Side-chain edits in a nanobody against a HicB-like antitoxin

The target is a HicB-like antitoxin of toxin-antitoxin system domain-containing protein from Planctomycetota.

Target sequence (possibly a single domain): MQTFTVTIAKGEKFYIAQCKEHSNCFTQGKTIEEAIHNIKEVIELILEIKKPKIKVVLKEALVNAL

Starting nanobody (numbered sequentially, not by an antibody scheme): QVQLQESGGGLVQPGGSLRLSCAASGFTDYIIGDSWVRQAPGEGREWVSTIDALTGSTYYADSVKGRFTIARDNVKNTLYLLMDSLKSDDTAVYYCARQTLGSRPKIYWGQGTQVTVSS

In silico complex, binder last:
Amino acid sequence: MQTFTVTIAKGEKFYIAQCKEHSNCFTQGKTIEEAIHNIKEVIELILEIKKPKIKVVLKEALVNAL
Amino acid sequence: QVQLQESGGGLVQPGGSLRLSCAASGFTDYIIGDSWVRQAPGEGREWVSTIDALTGSTYYADSVKGRFTIARDNVKNTLYLLMDSLKSDDTAVYYCARQTLGSRPKIYWGQGTQVTVSS
């Protein structure tokens, strides 16, 4: 089944989750775990796919570490 | 107590226009985004449009691009869907949905408004 790529980066207050393949699938979370939970709900809502599989990529943490 | 209430539906001929409203009240949590979703009789729901509350960016299903416009009025706390060039395929109950982030993230739904496009 299709696996969606979700980038997670720290915003001003919350983590921002964005589905790479679908720009209309975005959300936020207070933690990385919450952002992952929330993006799955958004994908279910917008793409009408139950129990989507995702691959998480941490953007802000990797950039800041460099 | 949070509430979303849709209005503005009705009967319209093909090629006509309608403006749907979604009045929001009682929301104190951070708003992530607002969406319109529709459901035709005997079918599953279909996502129509989303507006990002942070950036104002708008997104549309391919079936409605160029015909529908989503907008927010932050003063009135109201979400709109402006529908032009309506087709019979647009006949459905239209729901607004709001995603919030606070002590618990949640998606809230209105009760829906009927749009009927009939010749």

All structures here, and all verdicts on whether an edit strengthens, weakens or preserves binding, are computed rather than measured.

The first candidate is Y30D, in the binder's CDR1, and it ranks worse than the starting design. The tyrosine lies against target F14 and Q28 and hydrogen bonds to Q28. With aspartate, the binder has no reliable placement on the target. A short, charged side chain is probably a poor substitute for a ring beside a phenylalanine. The starting sequence remains the working design.

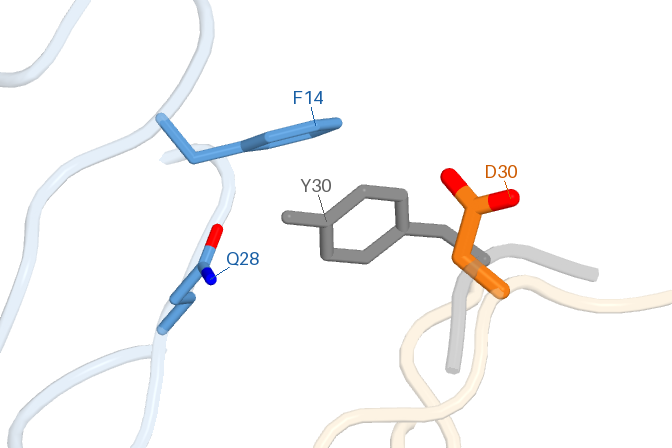
Y30D near target F14 and Q28, with the old side chain in gray, the new one in orange and target residues in blue. Throughout, dashed lines are the polar contacts of just the one model drawn; some don't hold up in repeat predictions, and the text doesn't count them.

With Q99N, in CDR3, predicted binding is reduced. Asparagine keeps the amide of glutamine on a side chain one carbon shorter, and both hydrogen bond to target T27. Binder I32 even gains contact with target Q28, so the contacts don't explain the drop. Q99 is kept.

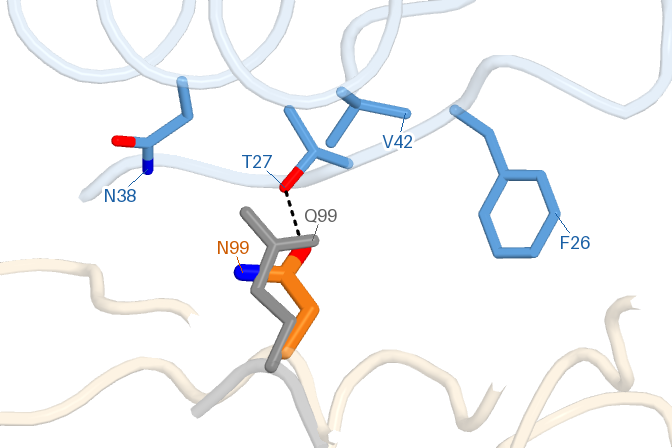
Q99N with target F26, T27, N38 and V42.

Back in CDR1, Y30I ranks worse than the working design. Isoleucine is hydrophobic, but it has neither the flat ring that meets target F14 and Q28 nor a group that could hydrogen bond to Q28, and the modelled complex becomes uncertain. Since both aspartate and isoleucine fall short, this arrangement seems to need something more specific than polarity or greasiness, perhaps the shape and reach of tyrosine.

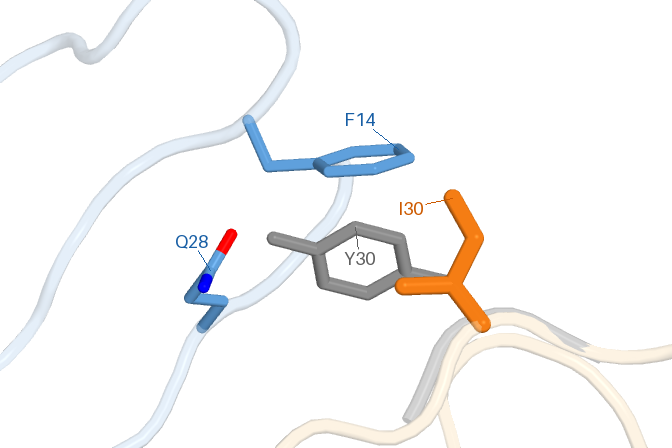
Y30I laid onto the earlier design's pose, beside target F14 and Q28.

Y59K + R104T edits CDR2 and CDR3 together, and predicted binding is greatly reduced. In the working design, Y59 rests against target S23, N24 and F26, while R104 has no consistent partner. The candidate cannot be placed with confidence. Trading an interface ring for a flexible, charged lysine is the more obvious suspect, but this pair alone cannot assign the blame. Neither edit is kept.

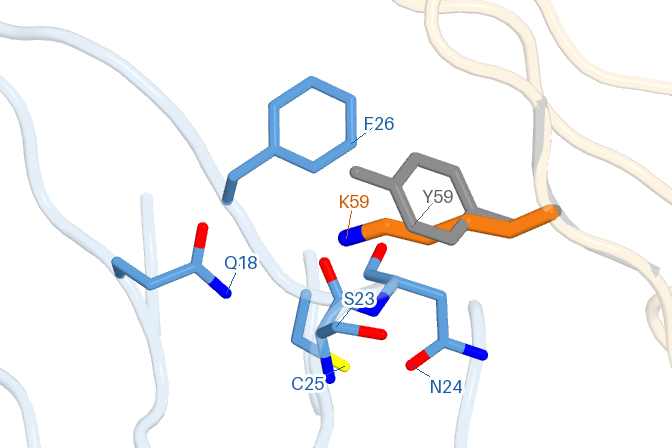
Y59K superimposed on the earlier pose, with target Q18, S23, N24, C25 and F26.

The single edit Y59G ranks far worse. Glycine removes the whole side chain that covers target loop residues S23 and N24 and the neighboring F26, and no dependable pose remains. The ring is probably an important part of the interface, although the extra backbone freedom of glycine could also unsettle CDR2. Losing this tyrosine may have been enough to sink the previous candidate too.

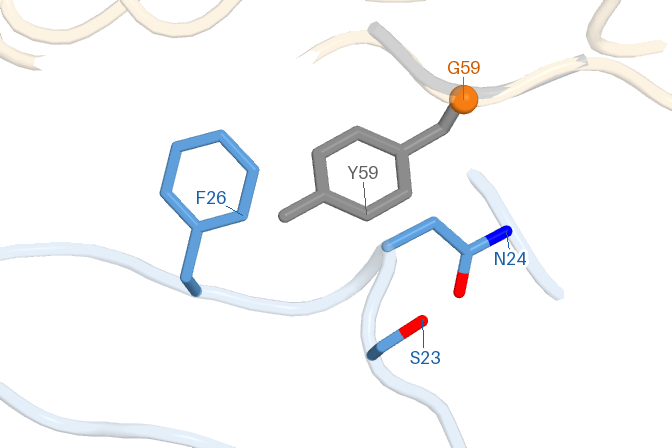
Y59G laid onto the earlier pose, next to target S23, N24 and F26.

With Q99L, in CDR3, predicted binding is improved. The glutamine's hydrogen bond to target T27 gives way to a hydrophobic contact between leucine and V42 on the target helix, and the binder shifts its pose. Binder I32 now reaches target F26, binder T50 reaches target N24, and binder R104 forms a salt bridge with target E41. In exchange, binder Y30, W47 and Y59 lose touch with target F14, I46 and N24, respectively.

A plausible reading is that a nonpolar side chain suits this face of the helix better than either amide, with the rearranged contacts supplying part of the gain. Q99L goes into the working design.

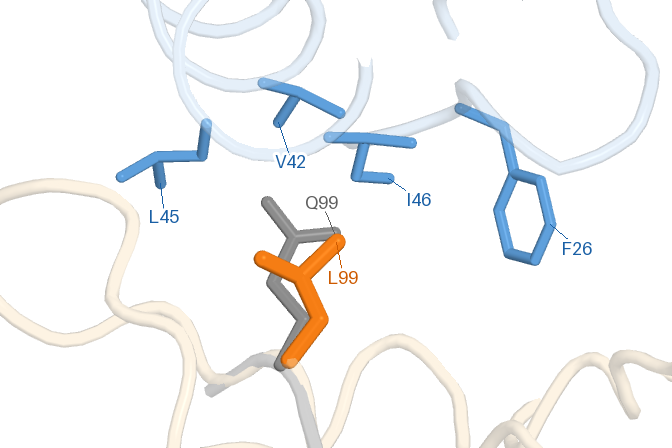
Q99L with the old binder laid onto the new pose, showing target F26, V42, L45 and I46.

P105K, further along CDR3, ranks far worse than the new working design. The proline nestles against N38, E41 and V42 on the target helix, whereas the lysine candidate has no convincing fit. Lysine might look like a partner for the acidic E41, but proline offers a compact surface and restrains the loop backbone, and losing those likely outweighs any charge attraction. P105 stays.

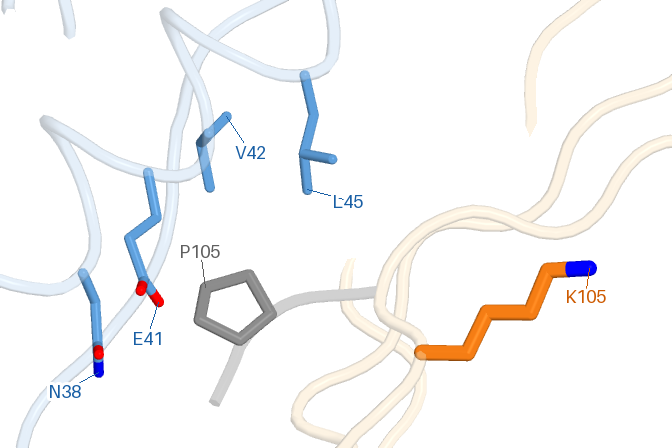
P105K overlaid on the earlier pose, with target N38, E41, V42 and L45.

For the CDR2 pair D52F + Y59L, predicted binding is sharply reduced. Beforehand, D52 touches target F26 and Y59 touches target S23; afterward, the binder's position is unresolved. Phenylalanine may be too bulky for the space beside F26, or leucine may fail to replace the tyrosine ring. The effects can't be separated, and both edits are dropped.

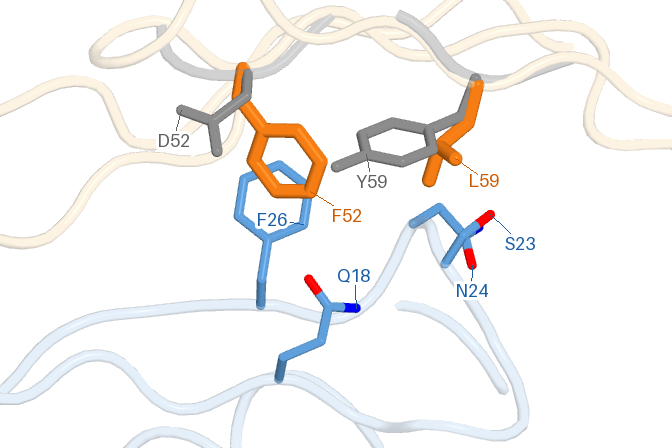
D52F + Y59L laid onto the earlier pose, near target Q18, S23, N24 and F26.

R104T, this time alone, ranks far worse. Since the pose shifted, this CDR3 arginine has lain along target E41 and formed a salt bridge with it. Threonine has neither the length nor the charge to do that, and the complex is no longer predicted with confidence. The charge pair appears to matter a good deal, even though R104 had no steady partner in the starting design. A residue's role needs rechecking whenever the pose moves.

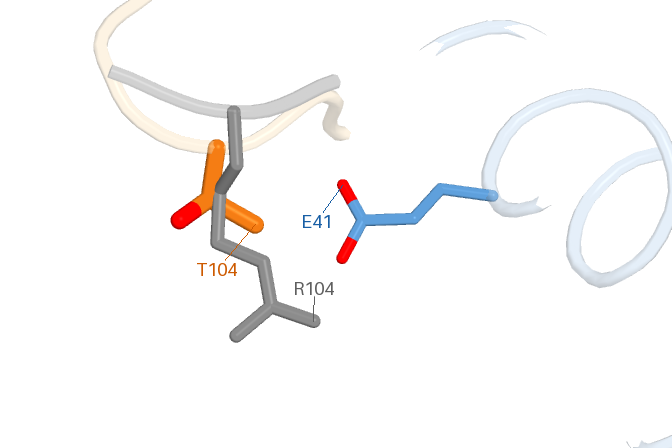
R104T superimposed on the earlier pose, beside target E41.

L99V leaves predicted binding essentially unchanged. Leucine contacts target V42, while the shorter valine contacts I46, about one helical turn along. One hydrophobic contact seems to stand in for another, suggesting that nonpolar character matters more at this CDR3 position than exact shape. The working design keeps L99.

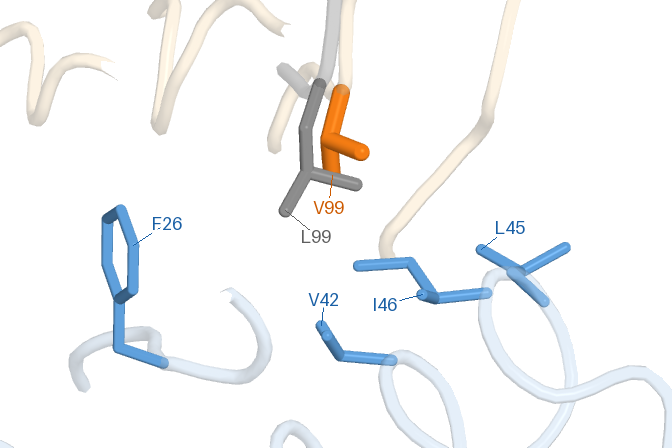
L99V among target F26, V42, L45 and I46.

I107L, also in CDR3, ranks better. Isoleucine meets target L45, while leucine meets both L45 and I46, and over in CDR1 binder I32 picks up target Q28. The two side chains are the same size, but leucine branches one carbon further from the backbone, which probably lets it cover more of the hydrophobic helix surface. The edit is carried forward.

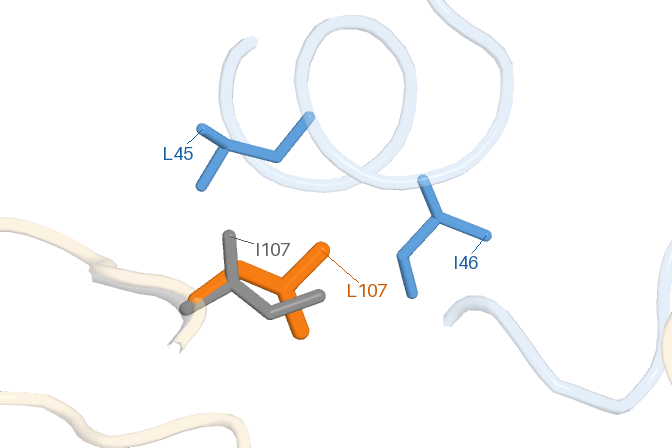
I107L with target L45 and I46.

I32W + I51Y puts large aromatics into CDR1 and CDR2, and predicted binding is greatly reduced. I32 sits against F26, T27 and Q28 on the target strand, while I51 only grazes F26. No trustworthy pose emerges for the pair. Tryptophan could crowd the strand, and tyrosine could disturb the nanobody itself, since position 51 usually points into the fold. Either might be responsible, and neither is kept.

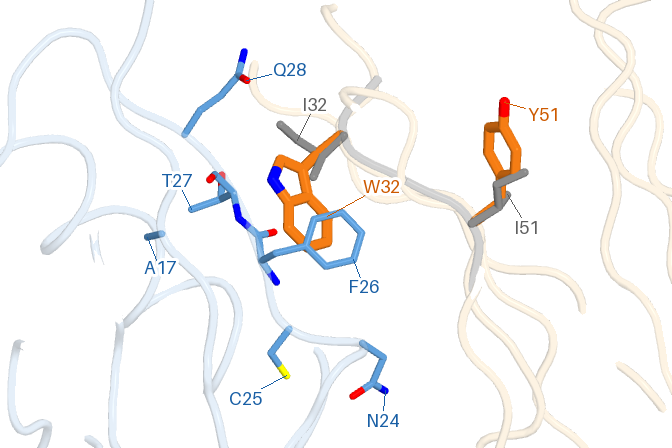
I32W + I51Y laid onto the earlier pose, with target A17, N24, C25, F26, T27 and Q28.

With I32L, in CDR1, the candidate ranks better. Leucine retains the contacts with target T27 and Q28 but loses the one with F26, so the contacts alone don't account for the gain. Its different branching may sit more comfortably against the strand or within the loop. I32L joins the working design.

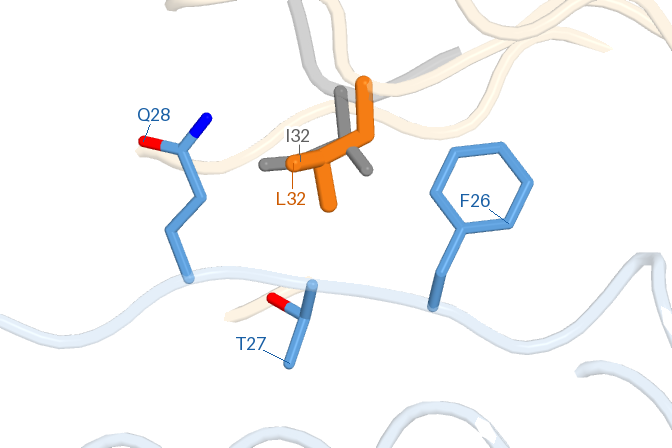
I32L beside target F26, T27 and Q28.

K106R ranks about the same as the working design. Lysine and arginine each just brush target L45 from this CDR3 position. The edit preserves the positive charge at a marginal contact, and a leucine side chain offers arginine nothing to hydrogen bond with, which fits the lack of effect. K106 is retained.

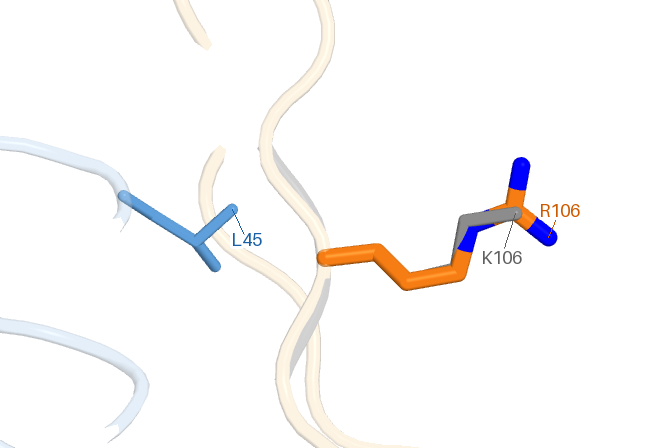
K106R next to target L45.

Predicted binding is reduced by L107H. Histidine touches target L45 and I46 just as leucine does, so the difference presumably lies in the quality of the contact. Its polar ring gives up favorable interactions with water when pressed against aliphatic side chains, which cannot replace them. Leucine stays.

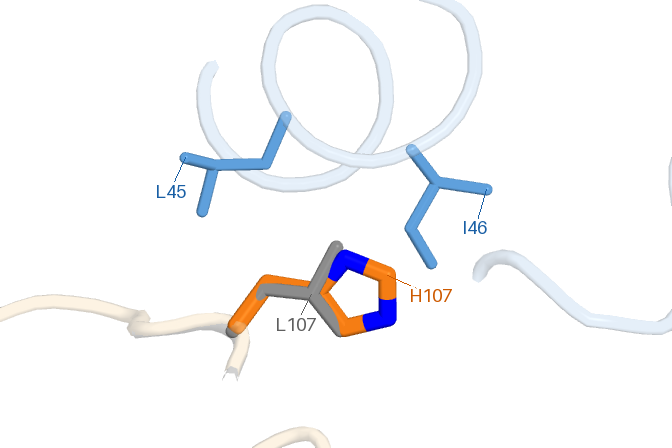
L107H with target L45 and I46.

T58P, in CDR2, makes no appreciable difference to predicted binding. Neither threonine nor proline has a lasting contact with the target. The backbone apparently tolerates proline even right beside Y59, but nothing is gained, and the working design keeps T58.

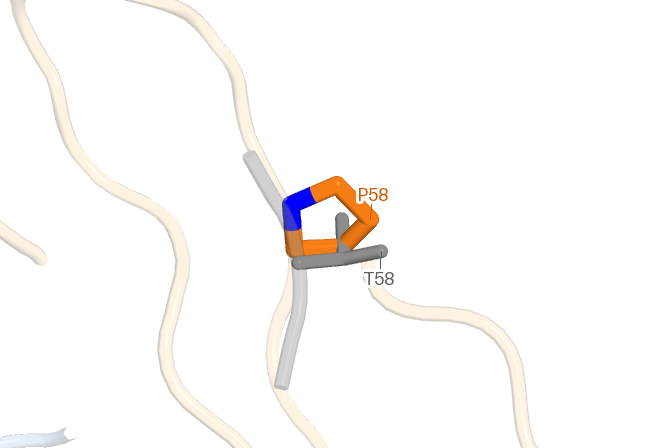
T58P, with no target residue close enough to be drawn.

The CDR3 pair L101F + L107W ranks far worse. L101 normally leans on target Q28 and L107 on target L45 and I46, and with both enlarged the binder has no well-defined placement. The rings may be too big for spaces that leucine fills well, though there is no telling which edit does the damage. Both leucines remain.

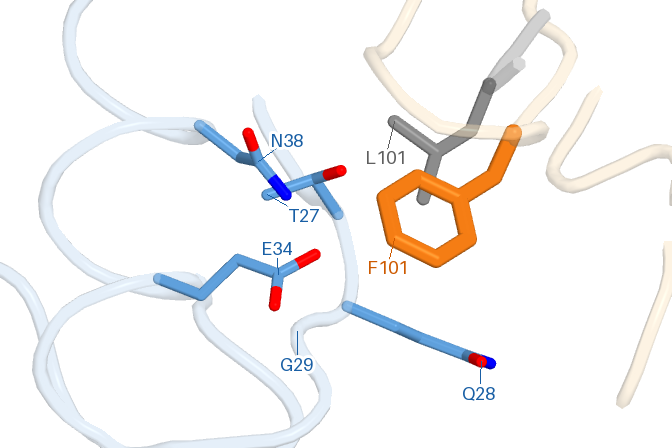
L101F near target T27, Q28, G29, E34 and N38.

With D52N + A53L, in CDR2, predicted binding is improved. Position 52 contacts target F26 both before and after, and position 53 has no steady contact either way. The differences appear elsewhere: binder L54 gains target T27 and Q28, binder L32 regains target F26, and binder Y30 loses both its packing and its hydrogen bond with target Q28.

A neutral amide may be easier than a carboxylate to bury against phenylalanine, and L53 may reshape the loop so that its neighbor reaches the strand. Neither edit is tested alone, so the credit belongs to the pair, and both are kept.

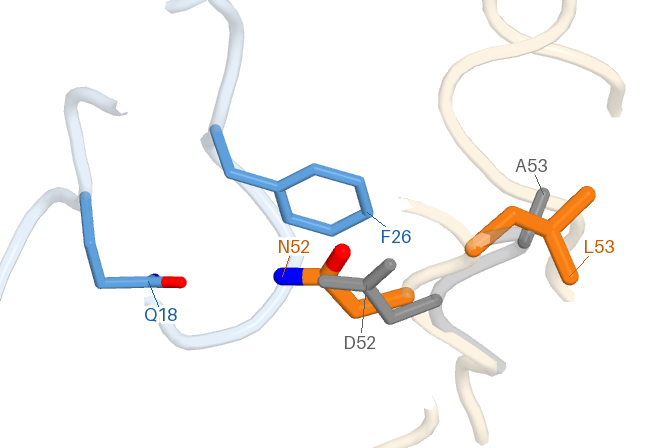
D52N + A53L with target Q18 and F26.

The best design overall carries I32L + D52N + A53L + Q99L + I107L. It ranks far better than the start, and its interface is predicted with confidence.

Final sequence: QVQLQESGGGLVQPGGSLRLSCAASGFTDYILGDSWVRQAPGEGREWVSTINLLTGSTYYADSVKGRFTIARDNVKNTLYLLMDSLKSDDTAVYYCARLTLGSRPKLYWGQGTQVTVSS

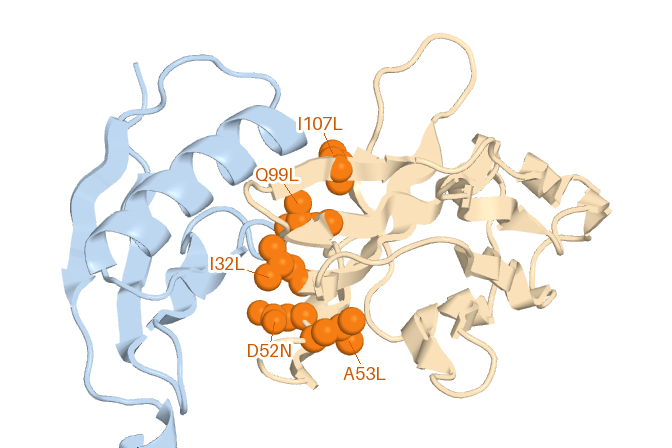
The whole final complex, with the target in pale blue, the binder in pale orange and side chains that differ from the start as orange spheres.

Against this target, the predictions favor a binder that covers the helix with CDR3 and the strand around F26 mainly with CDR1 and CDR2. On the helix, they favor medium-sized aliphatic side chains facing target V42, L45 and I46: leucine or valine at binder position 99, and leucine at 107. Alongside these belong the compact P105, against target N38, E41 and V42, and the long, positive R104, paired with target E41.

On the strand side, the preferred set is L32 against target F26 and T27, L54 against target I16, T27 and Q28, and L101 against target Q28, with N52 beside target F26 when accompanied by L53. Binder W47, T50 and Y59 cover the target loop at S23 and N24. W47, T50 and L54 are never edited, so their importance is inferred from contacts alone. Y30 matters in the starting pose but has left the interface by the end.

The predictions argue against replacing Y59, R104 or P105, against polar side chains at 99 or 107, and against adding aromatic bulk around the interface, although that last warning rests only on paired edits. The peripheral edits at 58 and 106 make little difference. What fares best is modest hydrophobic side chains of the fitting shape, most often leucine, with the salt bridge to target E41 preserved.